Side chain choices for a minibinder against a fungal polyketide cyclase/dehydrase

The most distinctive residue at this site is a phenylalanine on a target helix, within reach of both helices that the binder presents to it. Beside it lies a patch of leucines and methionines, bordered by serines, threonines and glutamates. The target is a polyketide cyclase/dehydrase from Mycosphaerellaceae, and the binder is a 74-residue minibinder. The structures and binding outcomes here are all computed from models of the complex, not measured.

Target sequence: MVLIHTQIEIAAPPEKVRDIFLDFPKLSEWHKGLFKAIEYAPGKTTADVGDKLKVIGEGMTFEPIVLENSPAKLEWRGSLPYIFTGIHSYQFRPSQKNPGHTTLVQEENFTGLLSPLMWTSFGSSTKAGFEKLNADLKAKVESS

Starting binder: SQKEKEILLDSINRMLDFLYYRKPRIQAELAEAKKQEQTAETKAKIAKLKKKLAILDLMIKMMLDLRAAVRAAN

The two are predicted to dock like this:
Amino acid sequence: MVLIHTQIEIAAPPEKVRDIFLDFPKLSEWHKGLFKAIEYAPGKTTADVGDKLKVIGEGMTFEPIVLENSPAKLEWRGSLPYIFTGIHSYQFRPSQKNPGHTTLVQEENFTGLLSPLMWTSFGSSTKAGFEKLNADLKAKVESS
Amino acid sequence: SQKEKEILLDSINRMLDFLYYRKPRIQAELAEAKKQEQTAETKAKIAKLKKKLAILDLMIKMMLDLRAAVRAAN
């Protein structure tokens, strides 16, 4: 069940968009909002399947597990066991609208005990946060 | 199991921490909106913020009740 879906057109190839996004140590240089920081697992510089990342957001820090990291997609699962599960993804799709460009898709699919109430209370502000990250990444990529 | 209960209590406490972090920020937004000129737009914003706070309070109550039930089972 997809609860939050956003997308944006970026004037760059998918691999460039992905490479800039995955440079997590530089994330705070181009984005203020959704994330304060994303950190690779201790001693790592890549996000491999099964790795536990550290994601520092507004009011909550969690350690999602990487489910996929391919040229097309970065996906992770974050949870508060028994209470909340979120599957968060970034897709770096070749744009059908603008050949040679990227359609960046950012989604969150969440479930659990509180999910309808969290959607009602935080859904629109969370979507706005996704849209800001998308716009900030677009600006960073297109000026690089 | 006892390990599963400890994990659940940690999850509850982390959710409560998040909710308690968010609540005063929403209350401040509501207070600021109430100071503005009361147009149709401002009144809609106030109603939306009041709804957010009511649901947030419900989530806090649900987490507190669940925590009490889990602790009583120990």
């Amino acid at each position: 069940m997809v609860l939050i879906h956003t997308q944006i057109e970026i004037a760059a190839p998918p691999e460039k968009v992905r490479d800039i996004f995955l440079d997590f140590p530089k994330l705070s240089e181009w984005h203020k909002g959704l994330f304060k920081a994303i950190e690779y697992a201790p001693g790592k510089t890549t996000a491999d399947v099964g790795d536990k990342l550290k994601v520092i957001g507004e009011g909550m820090t969690f350690e999602p597990i990487v489910l996929e990291n391919s040229p097309a997609k970065l996906e992770w699962r974050g949870s508060l066991p028994y209470i909340f599960t979120g599957i968060h993804s970034y897709q770096f799709r070749p744009s059908q609208k603008n050949p040679g460009h990227t359609t960046l898709v950012q989604e969150e699919n969440f479930t659990g005990l509180l999910s309808p109430l969290m959607w009602t209370s935080f859904g629109s502000s969370t979507k706005a946060g996704f849209e800001k990250l998308n716009a900030d990444l677009k600006a960073k990529v297109e000026s690089s | 199991s006892q390990k599963e209960k400890e994990i659940l209590l940690d999850s509850i406490n982390r959710m409560l921490d998040f909710l308690y972090y968010r609540k005063p920020r929403i209350q401040a937004e509501l207070a600021e909106a109430k100071k503005q000129e009361q147009t149709a737009e401002t009144k809609a914003k106030i109603a939306k913020l009041k709804k957010k706070l009511a649901i947030l309070d419900l989530m806090i109550k649900m987490m507190l009740d669940l925590r009490a039930a889990v602790r009583a089972a120990n």

That phenylalanine is the target's F122. The binder's first helix runs from target P81 and Y82, past L80, toward F122 and the loop holding E58 and G59. Its second helix lies along the target's helical stretch from L114 to F122. Each mutant is made from the best design so far, called the reference, and compared with it. The starting binder is the first reference.

Once R22N is made in the first helix, the predicted interaction stays about as it is in the reference. The shorter asparagine still rests against target F122, as the arginine does. Nearby, binder L19 and M59 lose touch with F122, while binder K52 picks it up and binder F18 reaches target M118. These shifts may cancel out, and R22 stays.

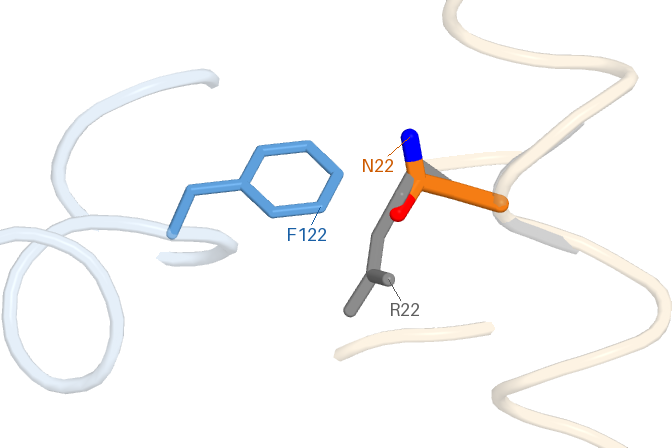
Close-up of binder R22N beside target F122, with the old side chain in gray, the new one in orange and the target residue in blue. Each close-up shows one of several predicted models, with close polar atoms joined by dashes; only those that persist from model to model count as bonds in the text.

With S11Y in place, the modelled binder appears to fall far short of the reference. This first-helix serine sits against target L80 and hydrogen bonds to the backbone of target P81. With tyrosine, the binder cannot be placed reliably, so there are no new contacts to read. The ring probably has no room where a small hydroxyl approaches the backbone so closely. The mutation is dropped.

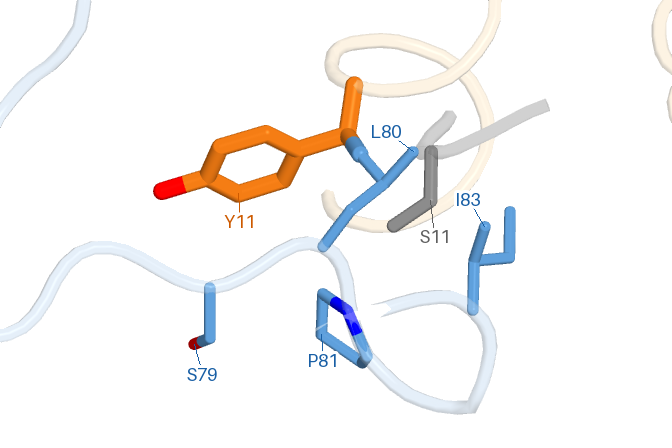
Binder S11Y with target S79, L80, P81 and I83.

Against the target, the E4I mutant is predicted to perform on par with the reference. Near the start of the first helix, glutamate only grazes target Y82, whereas isoleucine settles against it. An aliphatic group is a reasonable partner for an aromatic ring, but this contact at the edge of the site seems to add little, and E4 stays.

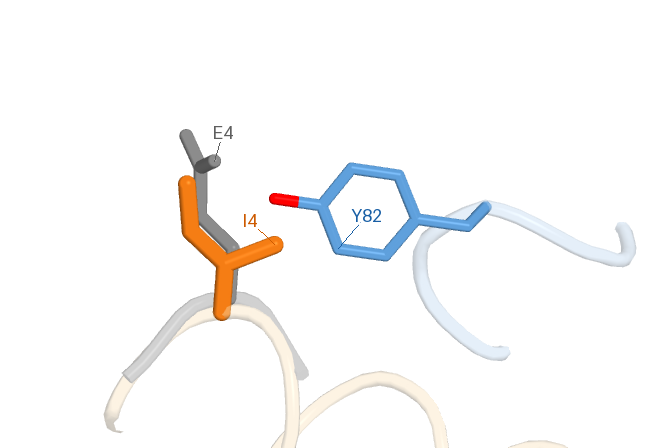
Binder E4I next to target Y82.

If the binder takes on S11I, its engagement with the target is expected to be severely impaired. Again the model gives no trustworthy placement. Isoleucine branches close to the backbone and has no hydroxyl to offer target P81. Tyrosine and isoleucine together suggest that this position needs serine's small size, its hydrogen bond or both, and S11 is kept.

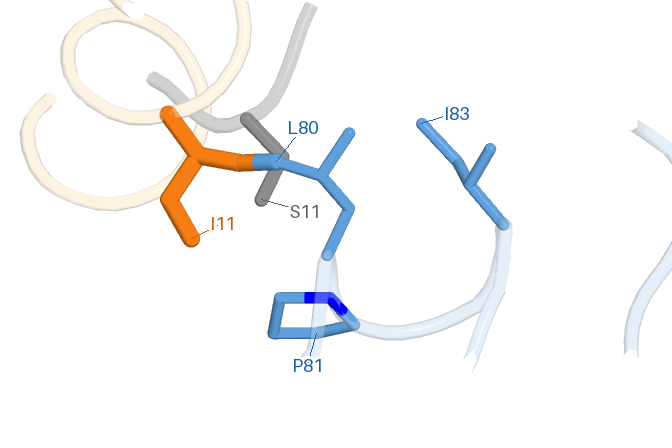
Binder S11I with target L80, P81 and I83.

Carrying L8M, the binder is predicted to bind much like the reference. Methionine keeps the first-helix leucine's contact with target Y82, and binder M15 gains one with target I83. One hydrophobic side chain seems to stand in for the other, so the reference is unchanged.

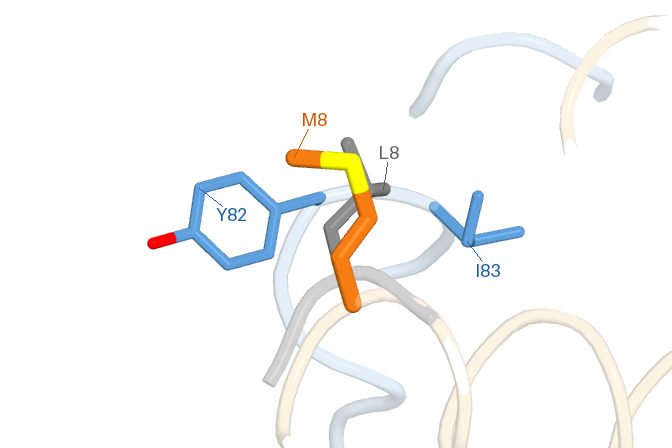
Binder L8M near target Y82 and I83.

Should the binder carry I26M, its predicted affinity rises. Isoleucine at this point in the first helix hardly reaches target F122, while the longer, more flexible methionine lies against it. On the second helix, binder K52 gains a hydrogen bond to target S124, and the backbone of binder L56 gains one to target S121. Filling the space beside the ring plausibly helps both helices settle. This mutant becomes the reference.

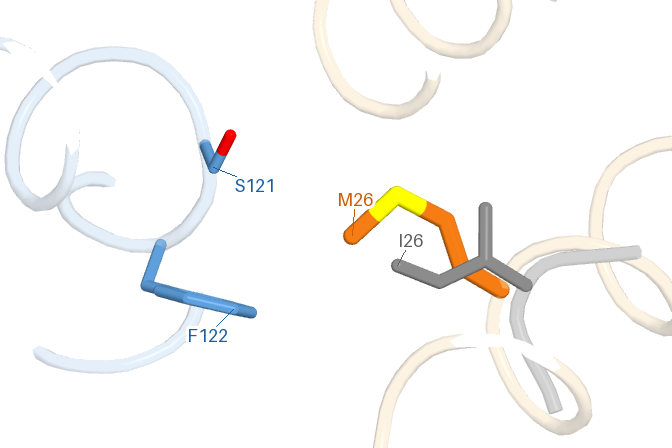
Binder I26M with target S121 and F122.

Once K52L is made in the second helix, the modelled interaction is weakened. The lysine lies against target S121, hydrogen bonds to it through the backbone, and also bonds to target S124. Leucine contacts target T120 instead, and the bond from binder L56 to target S121 disappears too. Trading hydrogen bonds for a nonpolar contact looks like a poor exchange on this hydroxyl-rich surface, so K52 stays.

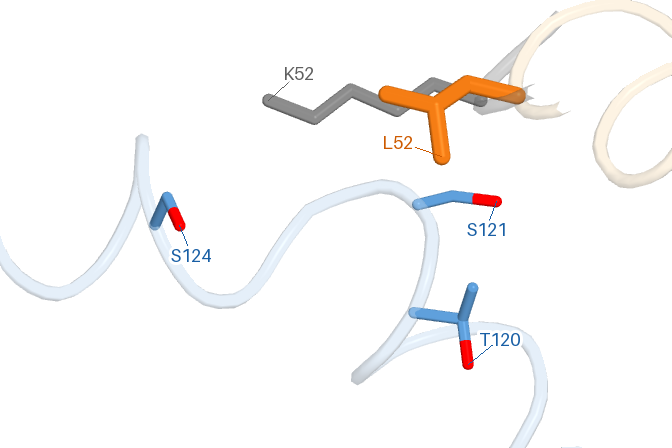
Binder K52L with target T120, S121 and S124.

With R22W in place, the binder is predicted to outbind the reference. Tryptophan keeps the arginine's contact with target F122 and extends to target E58. Binder R14 gains a salt bridge with target E63 and binder F18 meets target M118, although binder L56 leaves target F122. Since asparagine here makes little difference, the benefit probably comes from the broad indole spanning the gap, more than from removing the charge. R22W joins I26M in the reference.

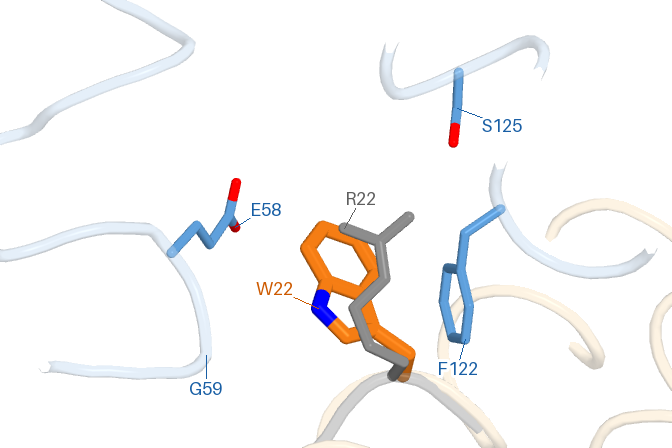
Binder R22W among target E58, G59, F122 and S125.

Against the target, the Y21R mutant performs far worse than the reference in the prediction. This first-helix tyrosine lies over target E58 and G59 and hydrogen bonds to E58, whereas arginine only brushes target G59 and M60. Binder R14 also loses its links to target T61 and E63, and binder F18 loses target M118. Some contacts appear, including a salt bridge from binder R25 to target E58, but they evidently do not compensate. A nearby glutamate makes arginine look attractive, yet a flat ring seems to suit the exposed backbone at a glycine much better. Y21 is kept.

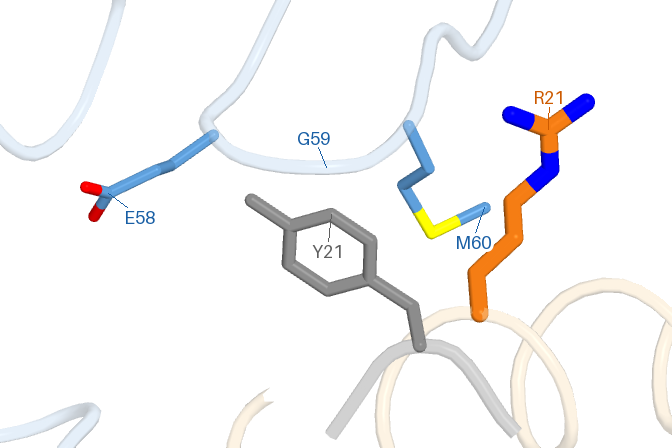
Binder Y21R with target E58, G59 and M60.

If the binder takes on Y21H, its engagement is expected to be preserved. Histidine reproduces the tyrosine's hydrogen bond to target E58 and its contact with E58 and G59, and binder R25 again pairs with E58. Set beside the arginine result, this suggests that a ring able to hydrogen bond is what matters. With no clear gain, the reference keeps tyrosine.

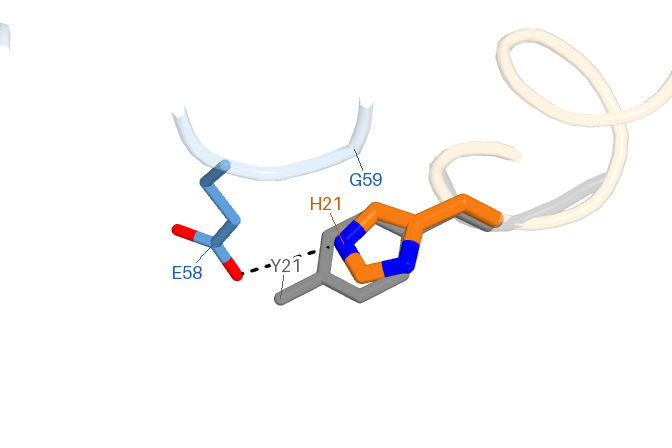
Binder Y21H beside target E58 and G59.

Carrying I55N in the second helix, the binder is computed to bind worse than the reference. Both side chains contact target L117 and T120, so the contacts alone do not explain the drop. One possibility is the cost of partly burying a polar amide beside a leucine with no hydrogen bond to the target in return. The mutation is not kept.

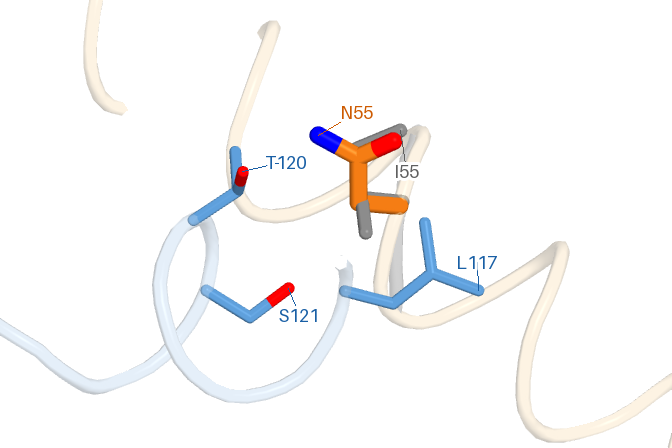
Binder I55N with target L117, T120 and S121.

Should the binder carry R14A, its predicted affinity holds about steady. Alanine keeps the first helix in contact with target L80 but gives up the arginine's hydrogen bond to the target T61 backbone and its salt bridge with target E63. Such polar links can look important while barely repaying the cost of displacing water, which may be the case here. The reference retains R14.

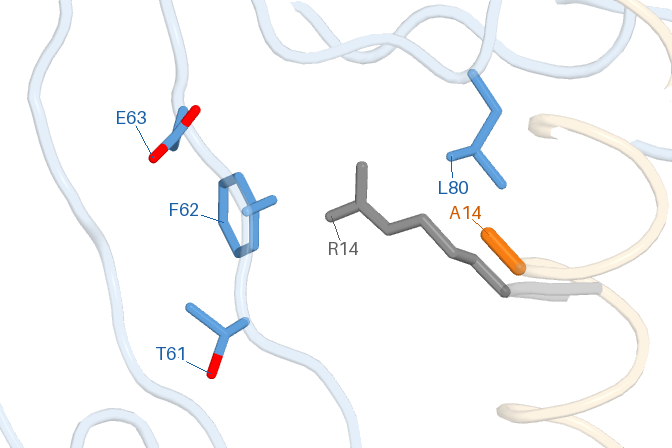
Binder R14A with target T61, F62, E63 and L80.

Once K48L is made, the computed interaction remains much as in the reference. This second-helix lysine has only a glancing contact with target S124, and leucine makes no consistent contact at all. There seems to be little at stake in the swap, and K48 stays.

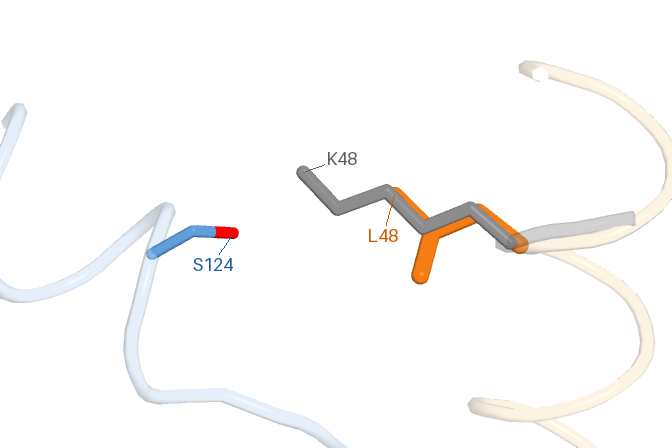
Binder K48L near target S124.

With I55A in place, the modelled binder appears to outbind the reference. Alanine keeps the isoleucine's contact with target T120 and gives up target L117. Binder M62 shifts from target L117 to L113, and binder K51 eases away from target T120. The contacts offer no obvious reason for a gain, but a smaller side chain may let the second helix sit more comfortably. Given the asparagine result, the preference seems to be for something both small and nonpolar. I55A is carried forward with I26M and R22W.

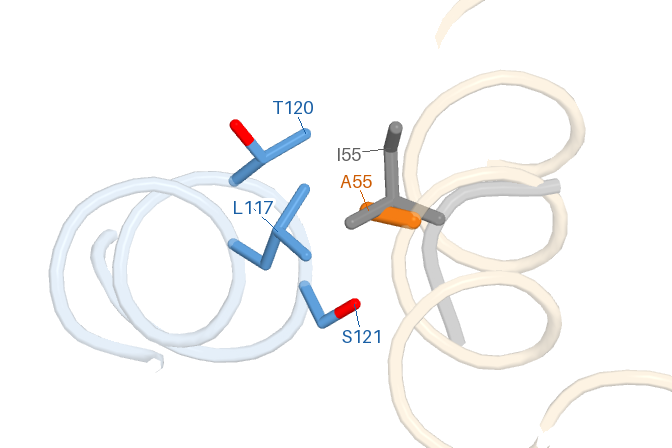
Binder I55A with target L117, T120 and S121.

Against the target, the M63V mutant is predicted to do about as well as the reference. Methionine reaches from the second helix to target I83 and L114, while the shorter valine only skims L114. Binder M15 also loses target M118. That packing appears to be dispensable, but removing it brings no benefit, so M63 stays.

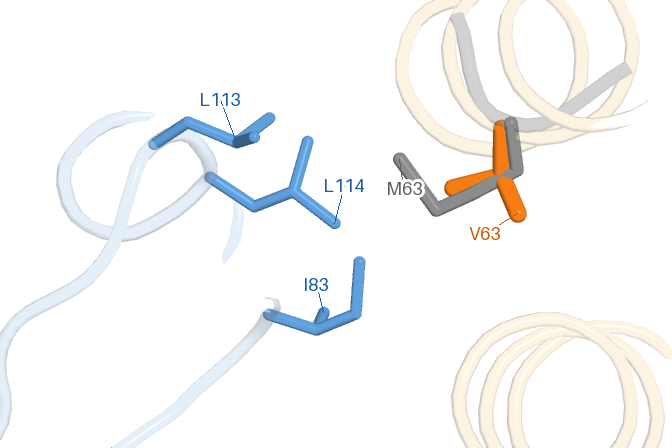
Binder M63V with target I83, L113 and L114.

If the binder takes on L8V, its modelled engagement is essentially preserved. In the current reference, leucine touches both Y82 and I83 of the target, and valine holds on to Y82 alone. The reach to I83 seems to matter little, and the reference is unchanged.

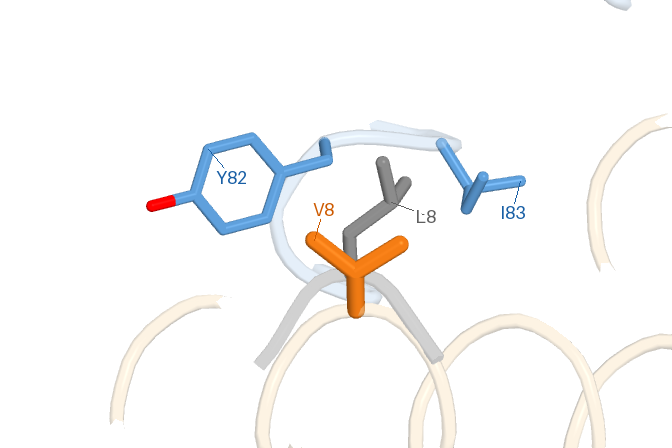
Binder L8V beside target Y82 and I83.

Carrying L8W, the binder is expected to bind like the reference. Tryptophan meets target Y82 and I83 just as leucine does, despite its bulk. Together with methionine and valine, it suggests a roomy position that accepts hydrophobic side chains of quite different sizes. L8 stays.

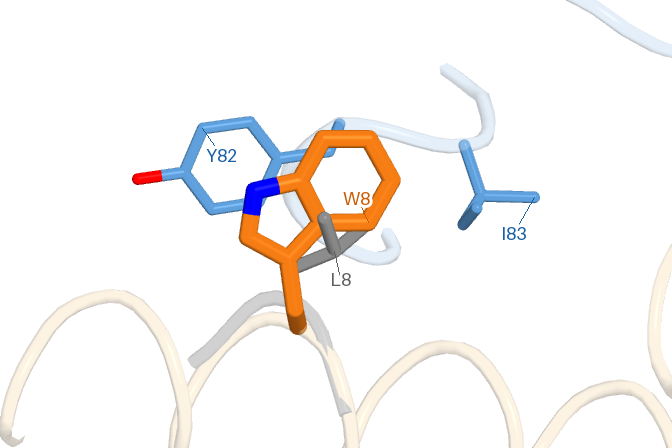
Binder L8W with target Y82 and I83.

Should the binder carry K51S, its computed affinity stays about level. Lysine and serine at this second-helix position both make only marginal contact with target T120, which probably explains why losing length and charge has so little effect. The mutation is not carried forward.

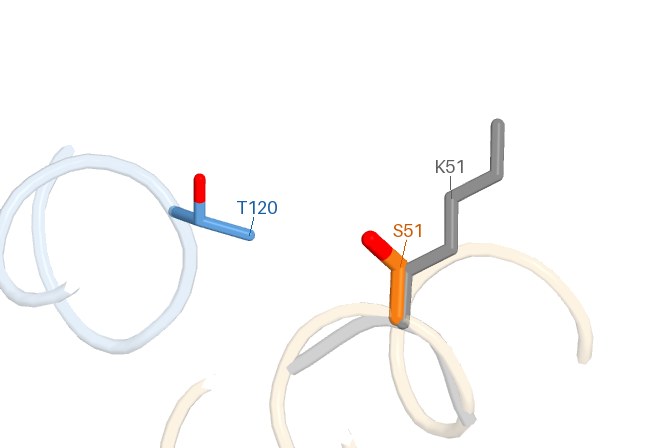
Binder K51S near target T120.

The best design overall is the starting binder with I26M, R22W and I55A. It is predicted to bind far better than the start, and its interface is modelled with confidence.

Final binder: SQKEKEILLDSINRMLDFLYYWKPRMQAELAEAKKQEQTAETKAKIAKLKKKLAALDLMIKMMLDLRAAVRAAN

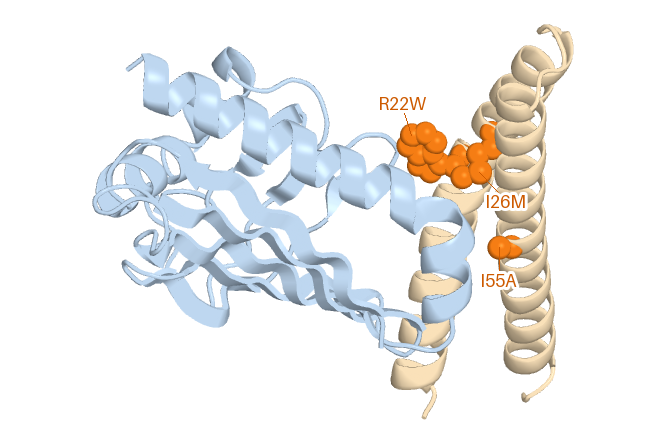
The whole final complex, with the target in pale blue, the binder in pale orange and the side chains that differ from the start as orange spheres.

For this target, the predictions favor surrounding F122 with large, mostly nonpolar side chains that can reach it. On the binder, that means tryptophan at 22 and methionine at 26, alongside F18 and L19. Binder M15 and M59 cover the neighboring patch at target L114 and M118, although the roles of F18, L19, M15 and M59 rest on modelled contacts alone. Along the target helix, the predictions favor a small nonpolar alanine at binder position 55 and a lysine at 52 that can hydrogen bond with the target's serines.

The largest predicted penalties fall at binder positions 11 and 21. Position 11 does best with serine tucked against the target P81 backbone, and position 21 with a hydrogen-bonding ring, tyrosine or histidine, over target E58 and G59. Binder positions 4, 8, 14, 48, 51 and 63 tolerate the individual changes tried. What the predictions advise against is bulk at 11, arginine in place of the ring at 21, leucine at 52 and a polar amide at 55.